The target is a putative aliphatic sulfonates-binding protein from Pseudomonadota.

Target sequence: MGGSADFGFWGSTTPALAAMLAGSPIVFTGFDVYSPRSTAIIVKKSSKINSVADLAGRKVAVNRSGLGEFLLIAALEKNHVDRSKVEFVYLNPPDAAPAFAQGRVDAWSMWSPAVDIARYANDAKDIFNEGRDLDFLIDYSSLVSRRKFTEENSELVRAVLDAYYVEGAWQSQHPEESERLVQREAKYPDQVRDYLASLKRVNQFHEPDDAAFMAQFQRAADWLAQRKIISAPIKVADYSVKV

Starting minibinder: ARFVPPNPDDDSDASFILLIKLKGKNYRFDIYRDPDENALYLHLVDDDEPPDVNDKERPFILPPF

All structures and binding effects here come from computation, not measurement.

## Design 1

Together, I20K and P64H are predicted to diminish binding sharply. The binder's Ile20, on its second strand, lies against the target's helical Leu156, Ala159 and Val160, whereas Lys20 keeps only Ala159. Near the binder's C-terminus, His64 adds hydrogen bonds to target Gln171 and Asn203. Putting a charge on a hydrophobic patch probably costs more than those bonds return.

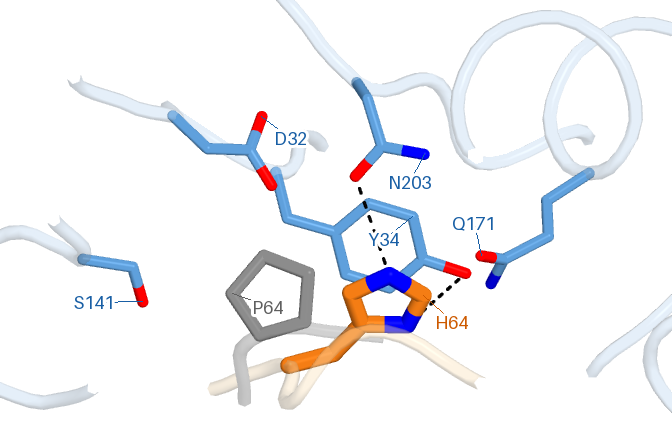
P64H, with the old side chain in gray, the new in orange, and target residues including Tyr34, Gln171 and Asn203 in blue. Dashes in these pictures mark polar contacts in a single prediction; the discussion ignores those that don't recur across predictions.

## Design 2

D11P, I20Y and L62M are predicted to diminish binding relative to the starting design, still the running best. In the binder's tail, Met62 extends beyond target Tyr164 to Trp10 and Phe205. However, Tyr20 loses target Val160, suggesting that a flat ring fits this helix less well than isoleucine. Loop residue Pro11 makes no lasting contact.

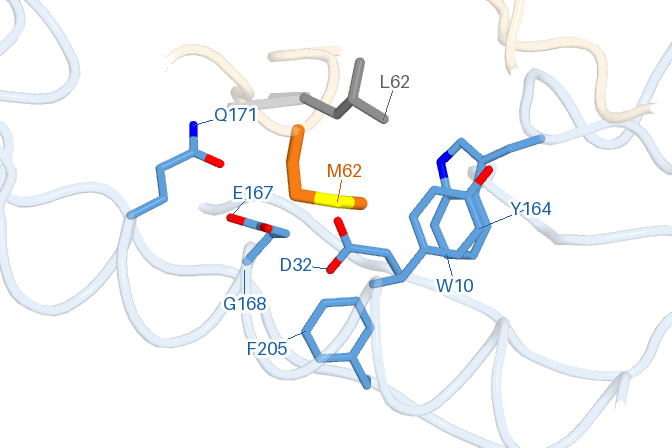
L62M near target Trp10, Tyr164, Gln171 and Phe205.

## Design 3

With Y41R and F65R, predicted binding is essentially unchanged. The binder's fourth strand gives up the packing of Tyr41 on target Phe9, and its last residue leaves target Trp111. Both arginines only graze the target, so these aromatic contacts seem dispensable. Neither mutation is kept.

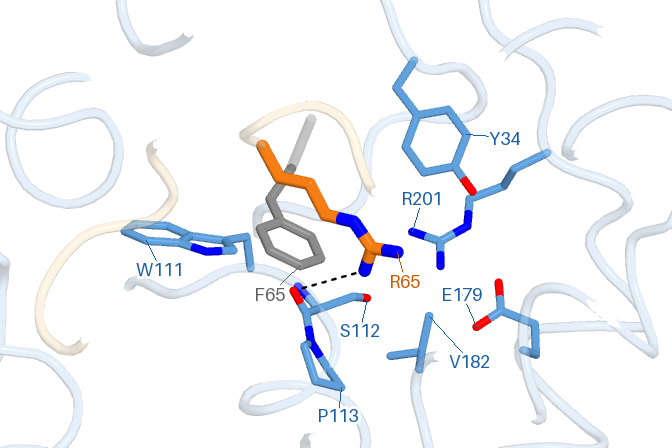
F65R with target Tyr34, Trp111 and Arg201.

## Design 4

A large drop in predicted binding follows D11A, I20T and Y27K. The model cannot place this binder reliably, so its contacts are unknown. In the running best, binder Ile20 and third-strand Tyr27 both cover target Leu156, and more polar replacements plausibly weaken that cover.

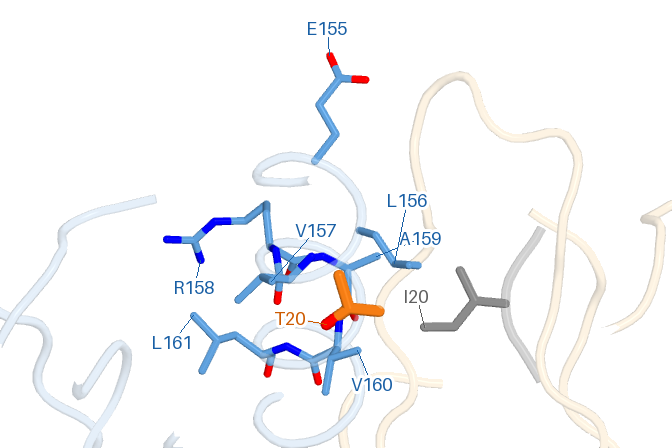
I20T laid onto the earlier pose, beside target Leu156, Ala159 and Val160.

## Design 5

A1M, L18N and P63I are predicted to diminish binding greatly, and no dependable pose emerges. Binder Ala1 and Pro63 had only brushed the target, while Leu18 on the second strand rested on target Val160. A polar asparagine at that greasy spot is the likeliest cause, though it is not tested alone.

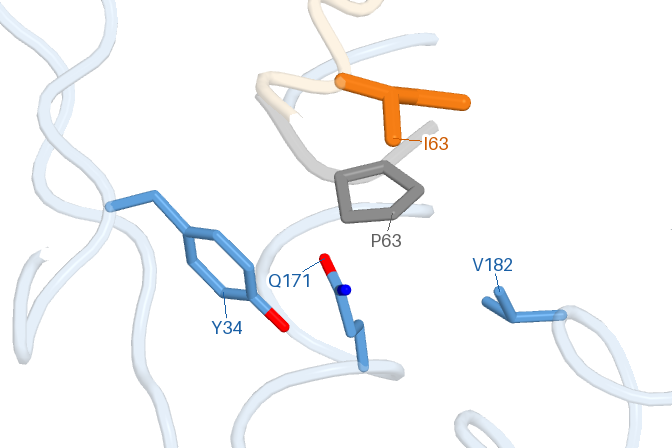
P63I laid onto the earlier pose, near target Tyr34, Gln171 and Val182.

## Design 6

The combination of D11F, L22Y and L44Y is predicted to diminish binding. On the binder's second strand, Tyr22 keeps target Glu155 but loses Leu156. On the fourth, Leu44 had packed against target Phe149 and made a backbone hydrogen bond with Ala5, and Tyr44 holds neither. The rings may be too bulky here. Binder Phe11 finds no stable partner.

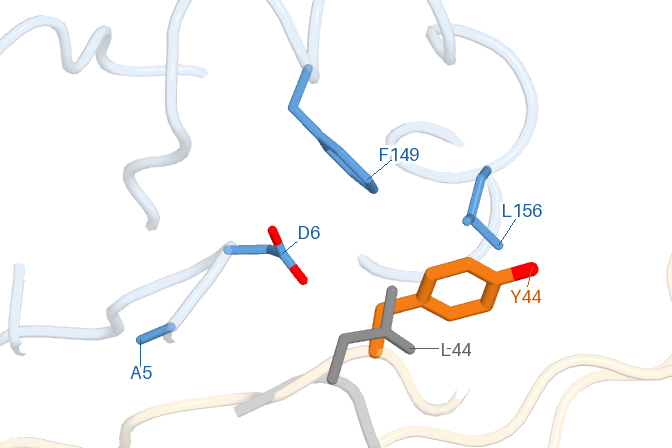
L44Y among target Ala5, Asp6, Phe149 and Leu156.

## Design 7

F60N and F65R leave predicted binding about level and are not carried forward. In the binder's tail, Asn60 gains target Leu181 and a hydrogen bond to Glu185, while Arg65 trades Trp111 for Tyr34 and a hydrogen bond to Asn203. Binder Ile61 shifts from target Gln171 and Leu181 to Tyr164 and Glu167. The gains and losses apparently cancel.

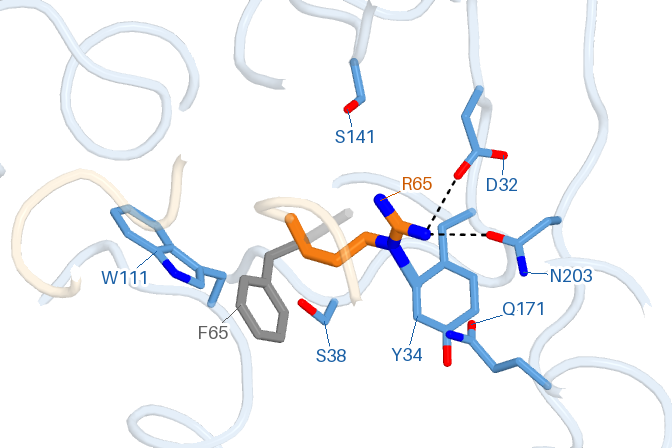
F65R with target Tyr34, Trp111 and Asn203.

## Design 8

L40F, L62F and F65R are predicted to boost binding, and this becomes the running best. Binder Phe40 retains the fourth strand's backbone hydrogen bond to target Trp10 but no longer packs on Tyr164. Phe62, whose leucine predecessor lay only on Tyr164, also covers target Trp10, Gly168 and Gln171. Arg65 forms a salt bridge with target Asp32, packs on Tyr34, and hydrogen bonds to Gln171, Asn203 and, through backbone, Ser112 and Arg201.

F65R brought no net gain in designs 3 and 7, so the phenylalanines may help seat the tail where arginine can reach these partners. No single mutation can be credited.

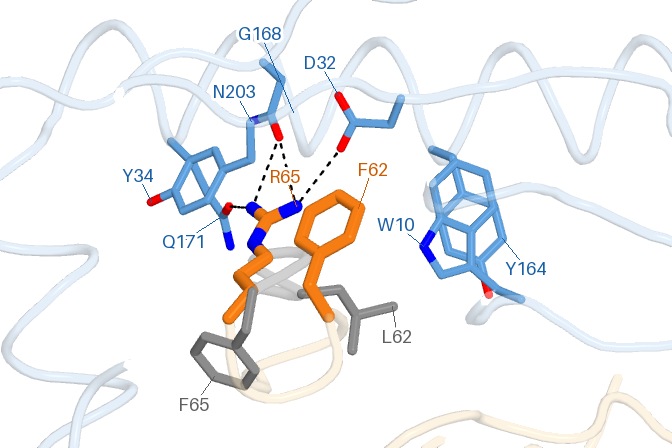
F65R and L62F with target Trp10, Asp32, Tyr34, Tyr164, Gln171 and Asn203.

## Design 9

F3R and I20W are predicted to diminish binding severely. Phe3, on the binder's first strand, had covered target Ala163, Tyr164 and Glu167, while Arg3 merely skims Glu185. Trp20 sits on Val160 and Ala163, away from Leu156. The pose shifts, and binder Leu18 and Leu22 lose their hold on the helix. Added charge and bulk probably both disturb this face.

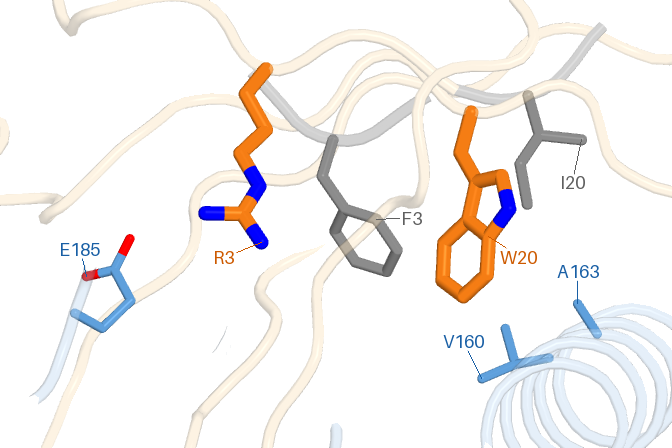
I20W and F3R, with the old binder laid onto the new pose, near target Val160, Ala163 and Glu185.

## Design 10

Predicted binding falls with F3W and I61L. Binder Trp3 touches the same residues as Phe3, but Leu61 loses isoleucine's contacts with target Tyr164 and Glu167. Further along the tail, Arg65 swaps its salt bridge from target Asp32 to Asp139. Isoleucine's branching may help position the tail, although the larger Trp3 could also disturb it.

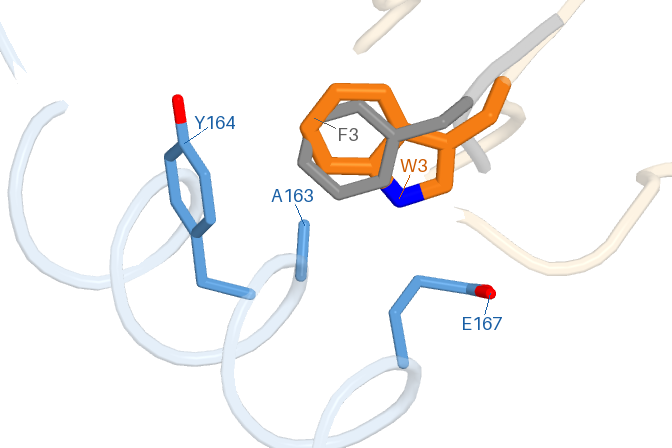
F3W against target Ala163, Tyr164 and Glu167.

## Design 11

F29V and R65N are predicted to diminish binding. On the binder's third strand, Phe29 spans target Phe7, Leu156 and Val160, but the smaller valine reaches only Phe7. Short, neutral Asn65 replaces arginine's salt bridge and polar network with a hydrogen bond to target Thr39. Either loss could account for the decline.

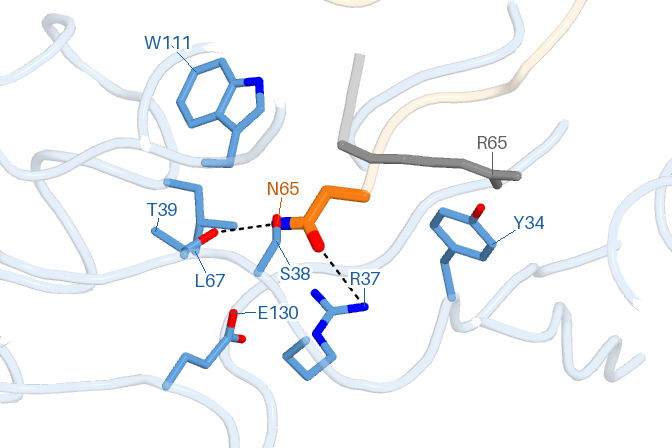
R65N near target Tyr34, Thr39 and Trp111.

## Design 12

With L18V, Y27E and R33M, predicted binding drops steeply. Binder Val18 no longer reaches target Val160, and Glu27 sets a charge beside hydrophobic Leu156. Met33 replaces a third-strand arginine that was hardly engaged. Binder Phe40 and Leu42 also lose backbone bonds to target Trp10 and Gly8, hinting that poorer helix packing unsettles the strand pairing.

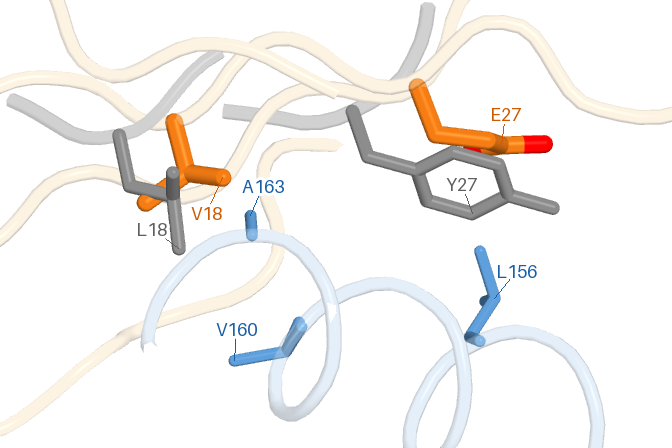
Y27E and L18V beside target Leu156, Val160 and Ala163.

## Design 13

L42Y and H43K, both on the binder's fourth strand, make little difference to predicted binding. Tyr42 keeps target Phe9 and the backbone bond to Gly8, and exchanges Phe7 for packing and a hydrogen bond with Tyr164, apparently an even trade. Lys43 makes no lasting contact. The running best stays as it is.

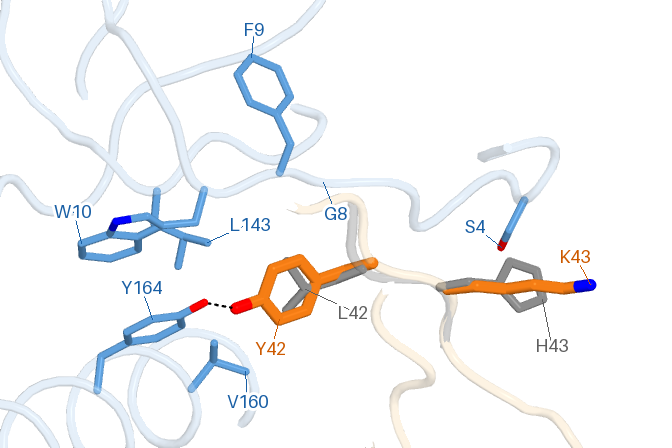
L42Y and H43K near target Gly8, Phe9 and Tyr164.

## Design 14

D10S and H43Y are predicted to boost binding, and both join the running best. The contacts do not explain the gain. Binder position 10, in a loop, has no steady target contact before or after, and Tyr43 only brushes target Ala5 and Asp6, much as histidine brushed Asp6.

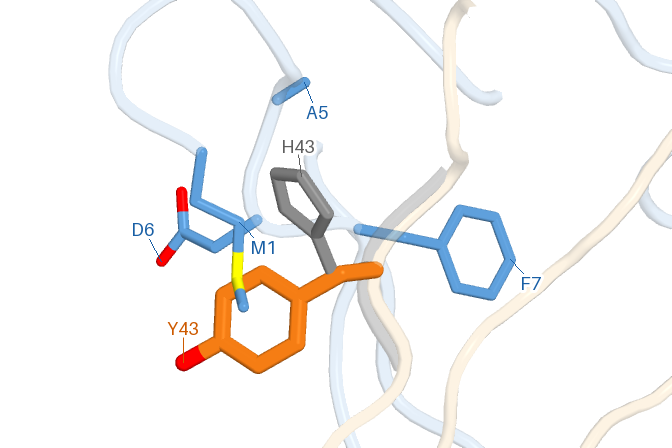
H43Y near target Ala5, Asp6 and Phe7.

## Design 15

F40L, D55P and F62L are predicted to diminish binding. Binder Leu40 gains packing on target Trp10 and Tyr164, but Leu62 loses Glu167 and Gly168, and loop residue Pro55 makes no steady contact. Arg65 leaves target Asp32 and Tyr34, pairing with Asp139 near the like-charged Arg37. This supports the idea that one or both phenylalanines position the tail.

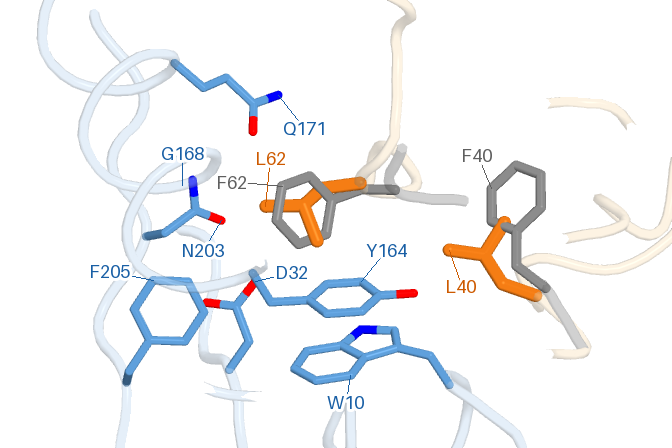
F62L and F40L around target Trp10, Tyr164, Gly168 and Gln171.

## Design 16

A marked loss of predicted binding comes with F40K, L42F and R58V. Binder Lys40 keeps its backbone bond but brings a charge close to target Trp10, while Phe42 trades target Phe9 for Val160 and Tyr164. Val58 loses arginine's salt bridge to target Glu167, its packing on Trp170 and Leu181, and its backbone bond to Arg184. Binder Phe60 also lets go of Leu181 and Val182, so Arg58 may anchor this loop.

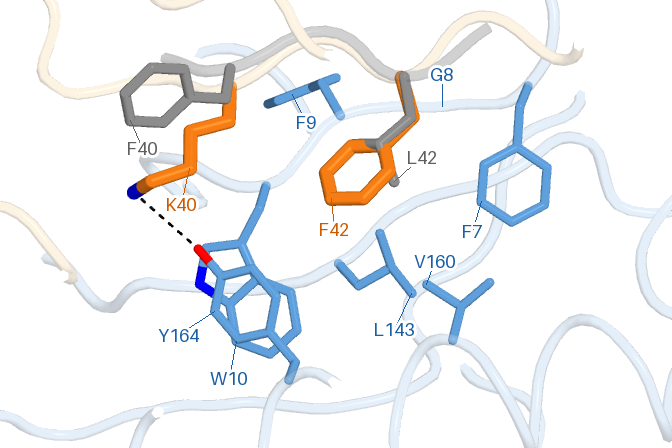
L42F and F40K among target Phe7, Phe9, Trp10, Val160 and Tyr164.

## Design 17

Y27D, F40L and F60W are predicted to diminish binding. Binder Asp27 still touches target Leu156, but with a carboxylate poorly suited to it. Leu40 moves its backbone bond from target Trp10 to Phe9, and Trp60 keeps Val182 but loses Leu181. Binder Phe62 also leaves Trp10. Several small misfits may add up.

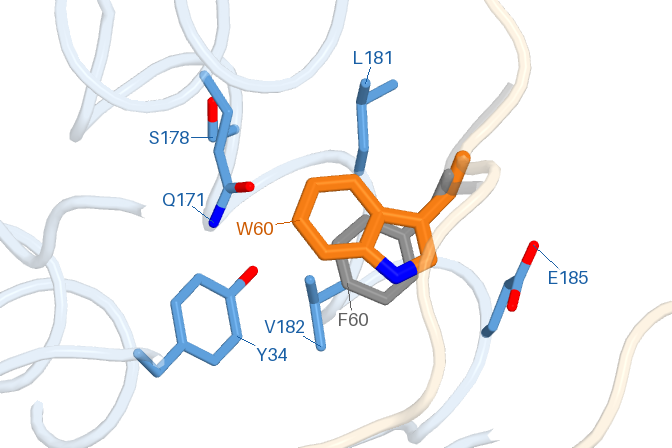
F60W near target Leu181, Val182 and Glu185.

## The overall best

Design 14 is the overall best, carrying D10S, L40F, H43Y, L62F and F65R. It is predicted to bind far better than the start, with a confidently modelled interface.

Final sequence: ARFVPPNPDSDSDASFILLIKLKGKNYRFDIYRDPDENAFYLYLVDDDEPPDVNDKERPFIFPPR

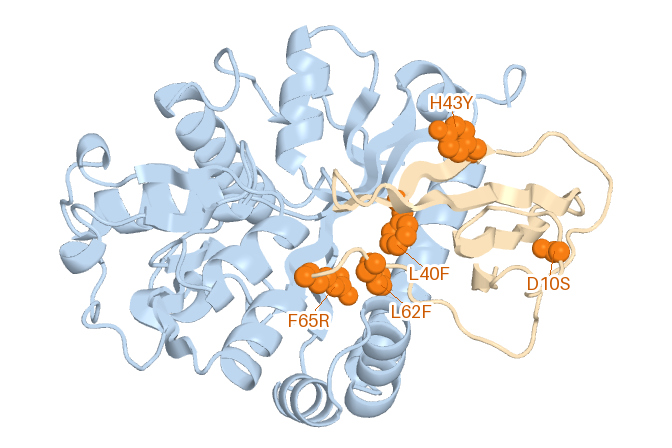
The final complex, with the target pale blue, the binder pale orange and the side chains that differ from the start as orange spheres.

## What this target wants

The predictions favor hydrophobic cover for the target helix from Leu156 to Tyr164, supplied by binder Phe3, Leu18, Ile20, Leu22, Tyr27 and Phe29, with Lys23 pairing with target Glu155 at the edge. Size appears to matter as well as greasiness, since every design replacing Ile20 or Leu18 fares worse.

They also favor pairing the binder's fourth strand with target Gly8 and Trp10, with phenylalanine at 40, leucine or tyrosine at 42, and leucine at 44 against target Phe149. Ser10 and Tyr43 help as a pair, for unclear reasons.

In the binder's tail, the preferred arrangement has Arg58 at target Glu167, Phe60 on Leu181 and Val182, Ile61 on Tyr164, Phe62 across Trp10 and the helix, and Arg65 reaching Asp32. That last arginine seems useful only when suitably positioned.

Changes to avoid include charged or small polar residues on the hydrophobic face, bulky rings at binder positions 20, 22 and 44, and shorter side chains at 18, 29 and 58. Because the mutations all come in groups, these single-position preferences remain inferences.